Designing a helical minibinder against the flagellar protein FlgN

The target is FlgN from Bacillota, possibly just one domain of the protein: MEPLFFELTEVLKQQKEVVKEMLTTAETQNEALRNVDVEALNDALKQLTIQTQQMAKLDPEREELQRKLENELGLNPGASVKEMLEKAPVDIKIELKQVQMELRKDFNKLQELNQLNKLLTKKAIQINSSIMKMYNPNDSQTYQGSGEVKSKDQSTKMLNKTV

The starting binder is a 63-residue minibinder with two helices: RRRRRRRRFREFEESLEDAEKEIKEIMKNDDDDEGEKRVRLIVLITRANEIVKELLRDLFEDF

Structure prediction before any mutation:
Amino acid sequence: MEPLFFELTEVLKQQKEVVKEMLTTAETQNEALRNVDVEALNDALKQLTIQTQQMAKLDPEREELQRKLENELGLNPGASVKEMLEKAPVDIKIELKQVQMELRKDFNKLQELNQLNKLLTKKAIQINSSIMKMYNPNDSQTYQGSGEVKSKDQSTKMLNKTV
Amino acid sequence: RRRRRRRRFREFEESLEDAEKEIKEIMKNDDDDEGEKRVRLIVLITRANEIVKELLRDLFEDF
């Protein structure tokens, strides 16, 4: 049981470091959007890809460790980390709680910055779409008239499916 | 729940690879209008970023 808590804490620490890298990438994206720097945006996307692959390796490890802890602690499936913390050994509990709190804090910062970058992106698209309408007034008045810019929907069907 | 999350990661990787290929093709094409090229690249990069952000949100729901 104590080894499982130690392993969980170590995986969470690694996830925390990846989130810190994602924060740096999101700050780079923010700067690139304000400068309309497409190459910097593409480079940031490549960094985000690597970071997501790192998370894809770590998250199954976290999930398996939590599953094992659920079983050993007699908790119901889907038990929260908070419930597990209450049963953690004292020498591990403080560190695990701190890592979980820091990870949640950094994730919230990341989500806030990503939302700001999303707004900046929408603004950049609107400005460039208005320029295109000035050159092609006889066509559809928006990229939505072309269907494929509406098919931002086709990739965003996975994203904009309700909030 | 855990199988769905792994499937979404695989779908993300495929979508991202497709986006990277399309971005490269757009950047190499000298015939396209630079303004239209820029808009297409911003849209593609934004689409990929939103997929990643949604997967991250799903990851952290359990923390």
């Amino acid at each position: 049981m104590e080894p499982l808590f130690f392993e969980l804490t170590e995986v969470l620490k690694q996830q925390k470091e990846v989130v810190k890298e994602m924060l740096t990438t999101a700050e780079t994206q923010n700067e690139a959007l304000r400068n309309v720097d497409v190459e910097a945006l593409n480079d940031a996307l490549k960094q985000l890809t690597i970071q997501t692959q790192q998370m894809a390796k770590l998250d199954p490890e976290r999930e398996e460790l939590q599953r094992k802890l659920e079983n050993e602690l007699g908790l119901n499936p889907g038990a929260s980390v908070k419930e597990m913390l209450e049963k953690a050994p004292v020498d591990i509990k403080i560190e695990l709680k701190q890592v979980q709190m820091e990870l949640r804090k950094d994730f919230n910062k990341l989500q806030e910055l990503n939302q700001l970058n999303k707004l900046l992106t929408k603004k950049a698209i609107q400005i460039n779409s208005s320029i295109m309408k000035m050159y092609n007034p006889n066509d559809s008045q928006t990229y939505q008239g072309s269907g494929e810019v509406k098919s931002k929907d086709q990739s965003t069907k996975m994203l904009n499916k309700t909030v | 729940r855990r199988r769905r999350r792994r499937r979404r990661f695989r779908e993300f990787e495929e979508s991202l690879e497709d986006a990277e290929k399309e971005i490269k093709e757009i950047m190499k094409n000298d015939d396209d209008d630079e303004g239209e090229k820029r808009v297409r690249l911003i849209v593609l990069i934004t689409r990929a970023n939103e997929i990643v952000k949604e997967l991250l949100r799903d990851l952290f729901e359990d923390f």

The site is a largely helical surface of FlgN. The binder's first helix runs past target residues Leu45, Ala56 and Glu63, while its second stretches from Val38 and Asn128 on the target, past Lys118, to Phe107. Every complex here is a computed model, and every binding outcome is a prediction from such models rather than a measurement. Each variant is built on the best design so far, which we call the reference, and compared with it. Edits always refer to the binder.

We begin with F12Y/E20Q, which is predicted to bind about as well as the starting design. On the first helix, Phe12 only grazes the target's Thr52, and tyrosine finds no lasting partner. Gln20 engages more than the glutamate did, lying against the target's Leu45 and hydrogen bonding to Thr49. The added contacts bring no net gain, and the reference stays.

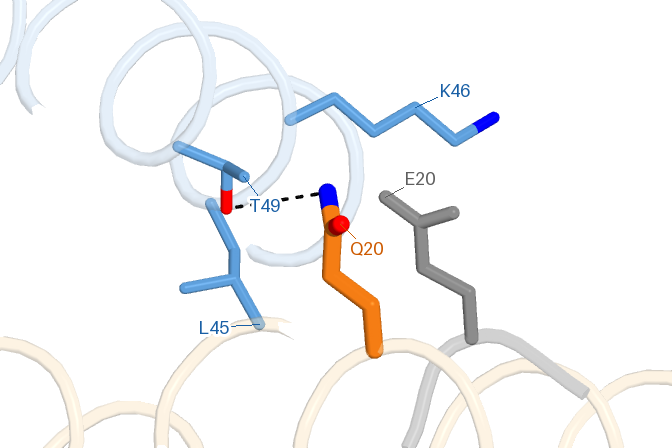
E20Q beside target residues Leu45, Lys46 and Thr49, with the old side chain gray, the new one orange and the target's residues blue. In every panel, a dashed line is a polar contact in that particular model; only those that persist from model to model count as bonds in the text.

Next comes E50D/D62P, with no real change in predicted stability. On the second helix, the shorter Asp50 keeps the salt bridge to the target's Lys118. Near the binder's end, proline removes an acid that sat close to the target's Glu63, rests against Arg62 and makes a backbone hydrogen bond with Val81. Neither edit is carried forward.

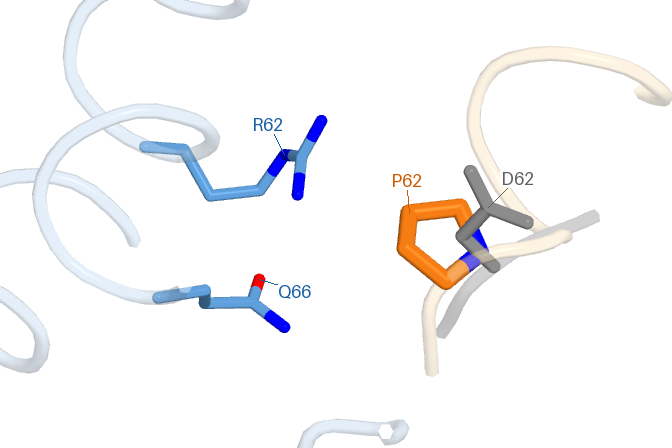
D62P with target residues Arg62 and Gln66.

R47T/R57V is expected to be neither a stronger nor a weaker binder. Both arginines sit on the second helix and merely brush the target, at Leu159 and Gln111 respectively. Thr47 settles against Leu159, while Val57 stays marginal. These look like peripheral positions, and we keep the reference.

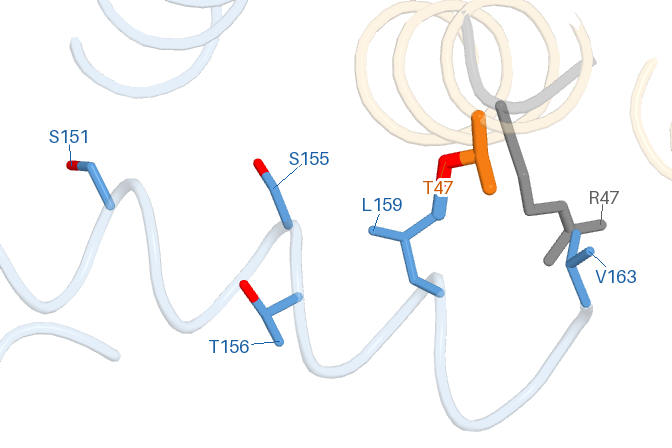
R47T near target residues Ser155, Thr156 and Leu159.

F60K, on its own, leaves predicted binding essentially level. Phe60, late in the second helix, lies against the target's Phe107. Lysine keeps that contact, as its long hydrocarbon stem allows, and adds hydrogen bonds to Asn108 and Gln111. Those may just offset the loss of the ring. The edit is not adopted here.

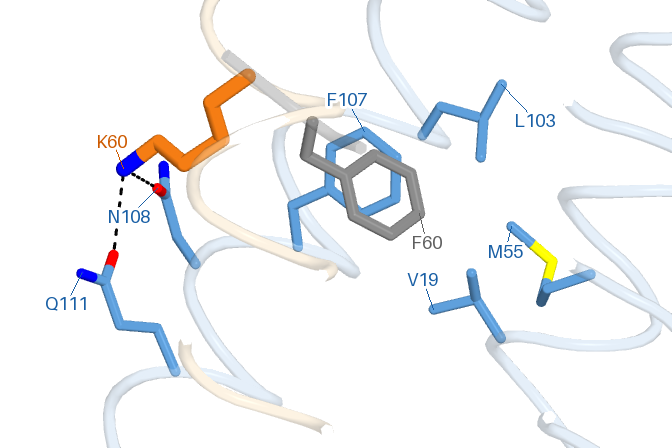
F60K with target residues Phe107, Asn108 and Gln111.

With E11W/E20D, the complex is predicted to be about as stable as before. Position 11 has no persistent contact as either glutamate or tryptophan, and Asp20 only skims the target's Lys46, much as Glu20 did. A large hydrophobic side chain has little to offer where it meets nothing, and the starting design remains the reference.

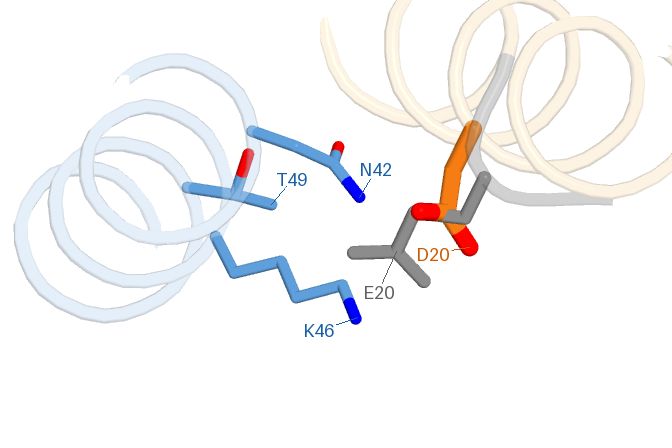
E20D near target residues Asn42, Lys46 and Thr49.

F60K/F63I is predicted to stabilize the complex. Lys60 again touches the target's Phe107 and bonds to Asn108 and Gln111, and now engages Arg104 too. At the binder's last residue, phenylalanine lay against the target's Leu12 and Leu103, with a backbone hydrogen bond to Arg104. Isoleucine instead sits against Gln100 and Arg104, and its backbone bonds to the backbone of Val81 and Lys82.

Since F60K alone changed little, the gain appears to need F63I, either by itself or in partnership with the lysine. Perhaps the compact, branched side chain lets the end of the chain seat more comfortably. Both edits enter the reference.

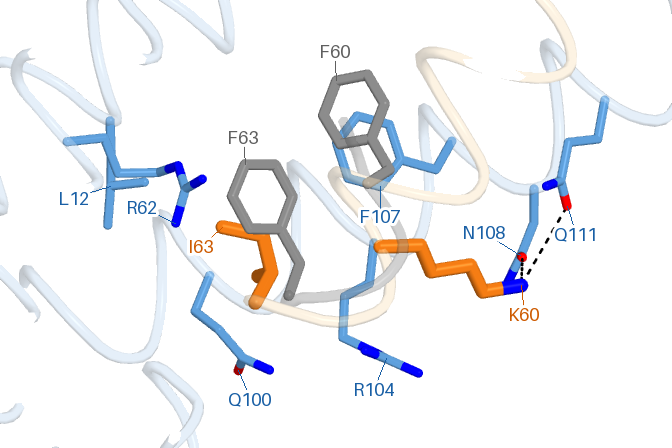
F63I and F60K among target residues Gln100, Arg104, Phe107, Asn108 and Gln111.

R6Y/E50W is expected to be a weaker binder. In the reference, Arg6 on the first helix forms a salt bridge with the target's Glu63, and Glu50 forms one with Lys118. Tyr6 retains only the contact with the target's Pro60, and Trp50 holds on to nothing. Losing these charge pairs is a plausible cause, though we cannot divide the cost between them. Both edits are dropped.

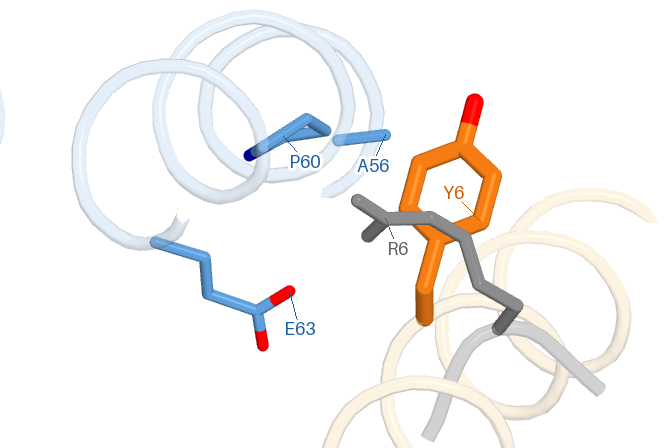
R6Y with target residues Ala56, Pro60 and Glu63.

For E17V/R38S, the prediction hardly moves. Valine gives up Glu17's hydrogen bond to the target's Gln53. Early in the second helix, serine is too short to lie against the target's Val36 and Val38 as Arg38 did. The binder's Ile42 gains a contact with Leu33, which may compensate, or the lost contacts may simply matter little. The reference stands.

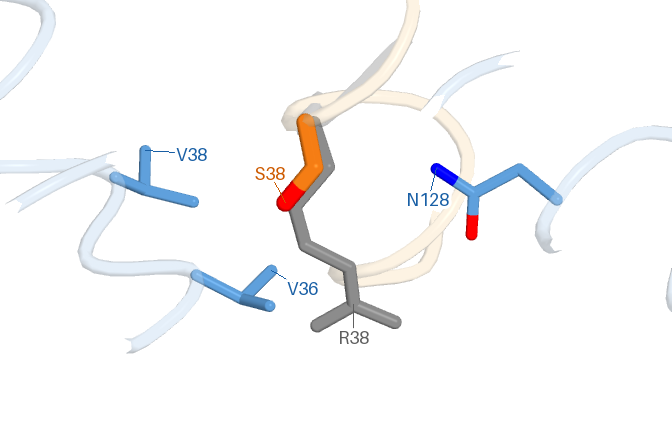
R38S near target residues Val36, Val38 and Asn128.

E20R/L55E is predicted to bind on a par with the reference. Despite the charge reversal, Arg20 stays against the target's Lys46 and reaches Leu45 as well. On the second helix, Glu55 loses the leucine's contact with the target's Met55. The binder shifts and its Leu16 meets Leu48 on the target, so the level outcome may hide offsetting changes. We keep neither edit.

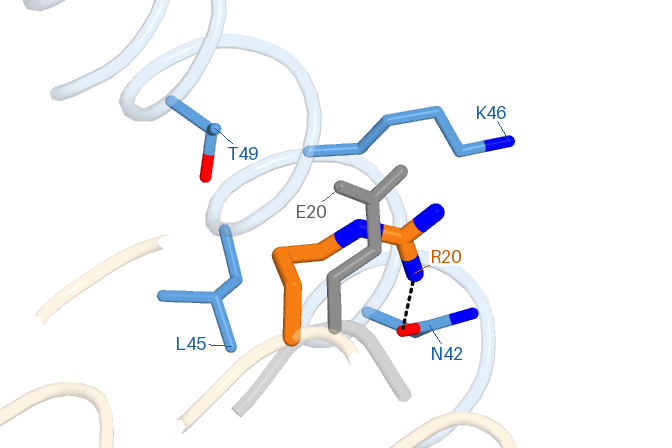
E20R with target residues Asn42, Leu45, Lys46 and Thr49.

M27P/I63D is predicted to destabilize the complex severely. Met27, on the first helix, had rested against the target's Val38, and Ile63 had held the tail in place. The variant has no reliable modelled position, so we have no new contacts to read. Proline can disrupt a helix, and aspartate puts a charge near the target's hydrophobic Leu12 and Leu103. Either could be responsible, and both are discarded.

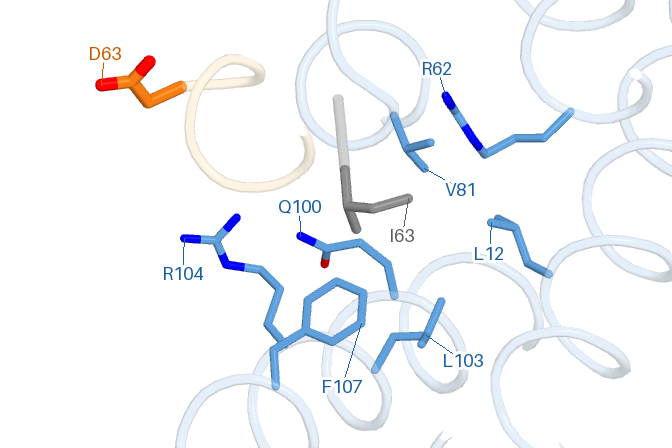
I63D, with the variant laid onto the earlier design's pose, among target residues Leu12, Val81, Gln100, Leu103 and Arg104.

R5M/I63M is predicted to bind worse. On the first helix, Met5 loses the arginine's salt bridge to the target's Glu63 and only brushes Asp59. Met63 keeps the backbone bonds to Val81 and Lys82 and reaches Leu12 and Leu103, so the tail still looks well attached. The lost charge pair or the more flexible terminal side chain might be the cost; this variant cannot separate them. The reference is unchanged.

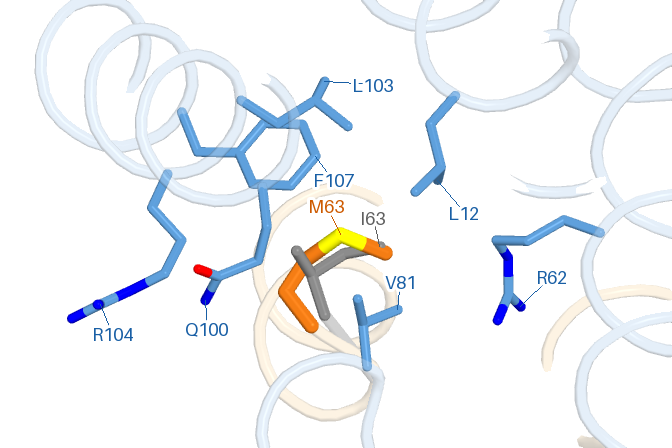
I63M with target residues Leu12, Val81, Leu103 and Arg104.

R5H makes no appreciable difference to predicted binding. Histidine also gives up the bridge to the target's Glu63, but it removes a positive charge from beside Arg62, and the effects may cancel. So that bridge is dispensable here, which hints, without proving it, that Met63 contributed to the previous result. Arg5 stays.

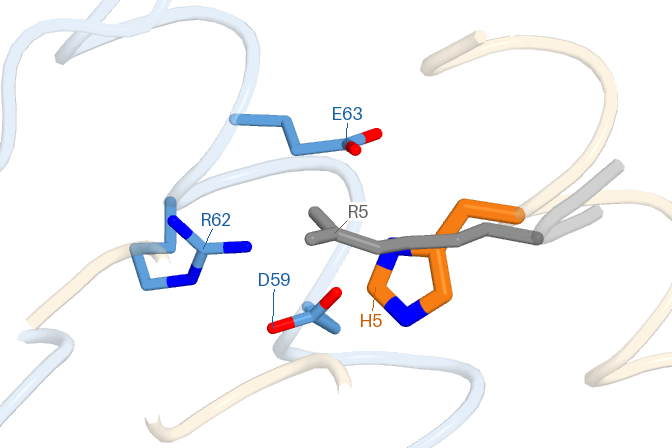
R5H beside target residues Asp59, Arg62 and Glu63.

T46D is expected to give a stronger binder. In the middle of the second helix, Thr46 donates or accepts a hydrogen bond with the target's Thr121. Aspartate keeps a hydrogen bond there, fits more closely against that residue and adds a salt bridge to Lys118. The binder's Val43 also comes against the target's Ile125. As a lone edit, T46D earns the credit, most likely because a short acid suits a patch flanked by Lys118 and Lys122. It joins the reference.

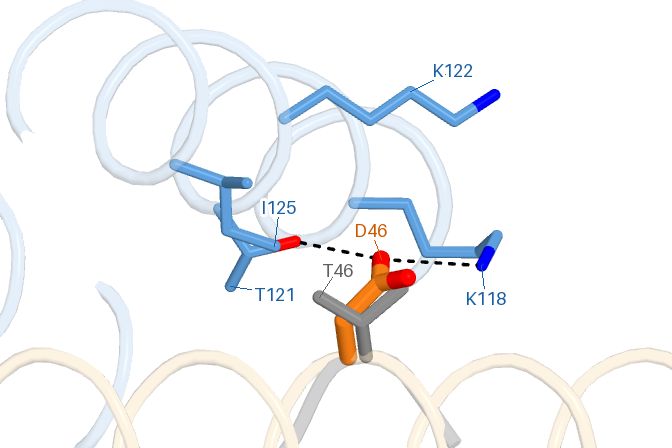
T46D with target residues Lys118, Thr121, Lys122 and Ile125.

F12L/E36V is predicted to stabilize the complex greatly. Leu12 sits firmly against the target's Thr52, which phenylalanine only grazed. Near the start of the second helix, Glu36 had no regular partner, and valine comes just within reach of the target's Met132. The binder shifts, with its Arg5 engaging the target's Asp59 and Glu63 and its Arg38 leaving Val36 and Val38.

The smaller leucine may let the first helix settle where the aromatic rings of phenylalanine and tyrosine did not. But these local changes are modest for so large an effect, and neither edit was tested alone. Both are carried forward.

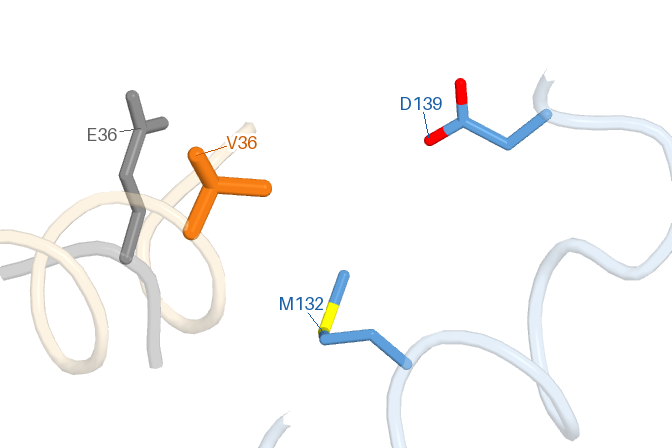
E36V with target residues Met132 and Asp139.

L41M/L56I is expected to bind more weakly. Both positions are on the second helix. Met41 makes firmer contact with the target's Leu41, and Ile56 meets the same Phe107, Leu110 and Gln111 as the leucine did. Elsewhere, the binder's Ile23 and Met27 lose touch with the target's Val38 and Glu39. The changed shapes may disturb how the helices sit, and isoleucine is less favorable in a helix than leucine, but the cause is unresolved. Both leucines stay.

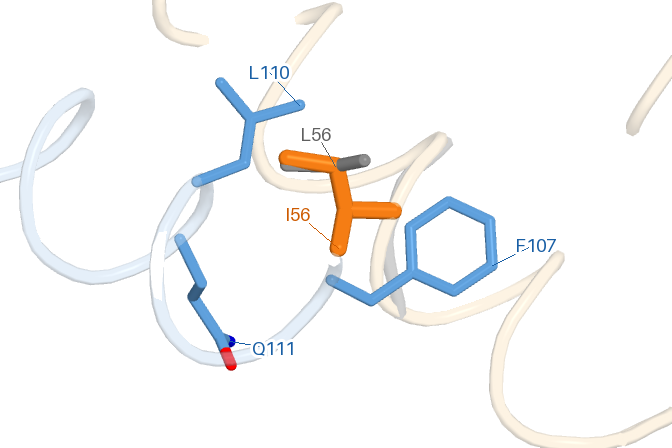
L56I against target residues Phe107, Leu110 and Gln111.

N49S is predicted to bind far worse. Asn49, central on the second helix, hydrogen bonds to the target's Gln29, makes a backbone hydrogen bond with Asn114 and rests against Lys118. Serine keeps all of these, so the local contacts do not explain the drop. Farther away, the binder's Glu20 loses its bond to Thr49, and other first-helix contacts rearrange. The longer amide may hold a spacing that serine cannot, and we retain it.

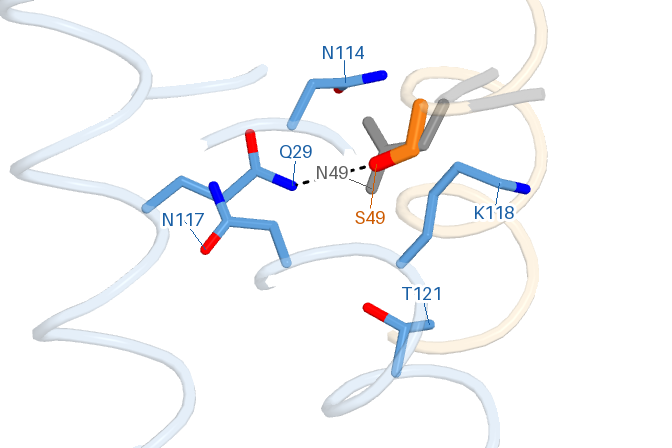
N49S among target residues Gln29, Asn114, Asn117, Lys118 and Thr121.

E20A is predicted to destabilize the complex. In this reference, Glu20 lies along the target's Lys46 and hydrogen bonds to Thr49, and alanine reaches neither. Glutamine, aspartate and arginine were tolerated here, though in earlier references and alongside other edits. Each kept at least some touch with the target, so the position seems to want a polar side chain that can reach it. Glu20 is kept.

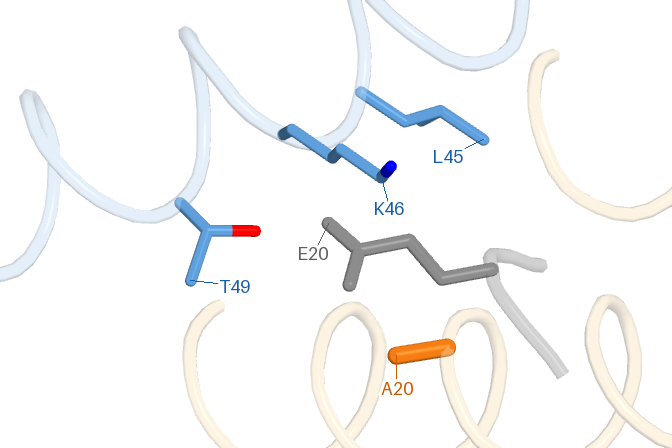
E20A near target residues Leu45, Lys46 and Thr49.

The best design overall therefore carries F12L/E36V/T46D/F60K/F63I. It is expected to be a much stronger binder than the starting design, and its interface is modelled with confidence.

Its sequence is: RRRRRRRRFRELEESLEDAEKEIKEIMKNDDDDEGVKRVRLIVLIDRANEIVKELLRDLKEDI

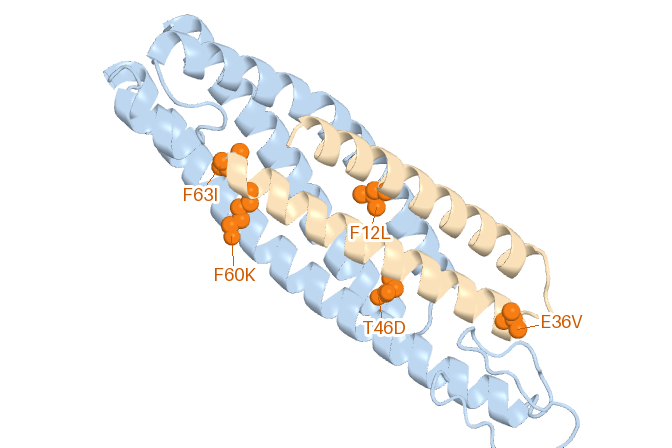
The whole final complex, with the target pale blue, the binder pale orange and the side chains that differ from the start as orange spheres.

So what does FlgN want from a binder? The predictions favor a hydrophobic strip along both helices. On the first, the binder's Phe9, Leu12, Leu16, Ile23 and Met27 cover the target from Ala56 to Val38. On the second, Val39, Ile42, Val43 and Ile45 cover the region around the target's Thr121 and Ile125, while Leu56 and Leu59 meet Phe107. Leucine at 12 is favored together with valine at 36, and isoleucine at 63, whose backbone bonds to the target's Val81 and Lys82, together with lysine at 60.

Within that strip, the predictions favor specific polar groups: aspartate at binder position 46 facing the target's Lys118 and Lys122, asparagine at 49 facing Gln29, and a side chain at 20 that reaches Lys46 or Thr49. An acid at 50 and arginines near the binder's start complement the target's charges, although Arg5 was replaceable when tested alone. Positions 11, 17, 38, 47 and 57 appear forgiving.

The clearest things to avoid are serine at 49 and alanine at 20. On the evidence of paired edits, the predictions also disfavor trading the charges at 6 and 50 for aromatics, reshaping the leucines at 41 and 56, putting methionines at 5 and 63, and, most sharply, combining proline at 27 with aspartate at 63.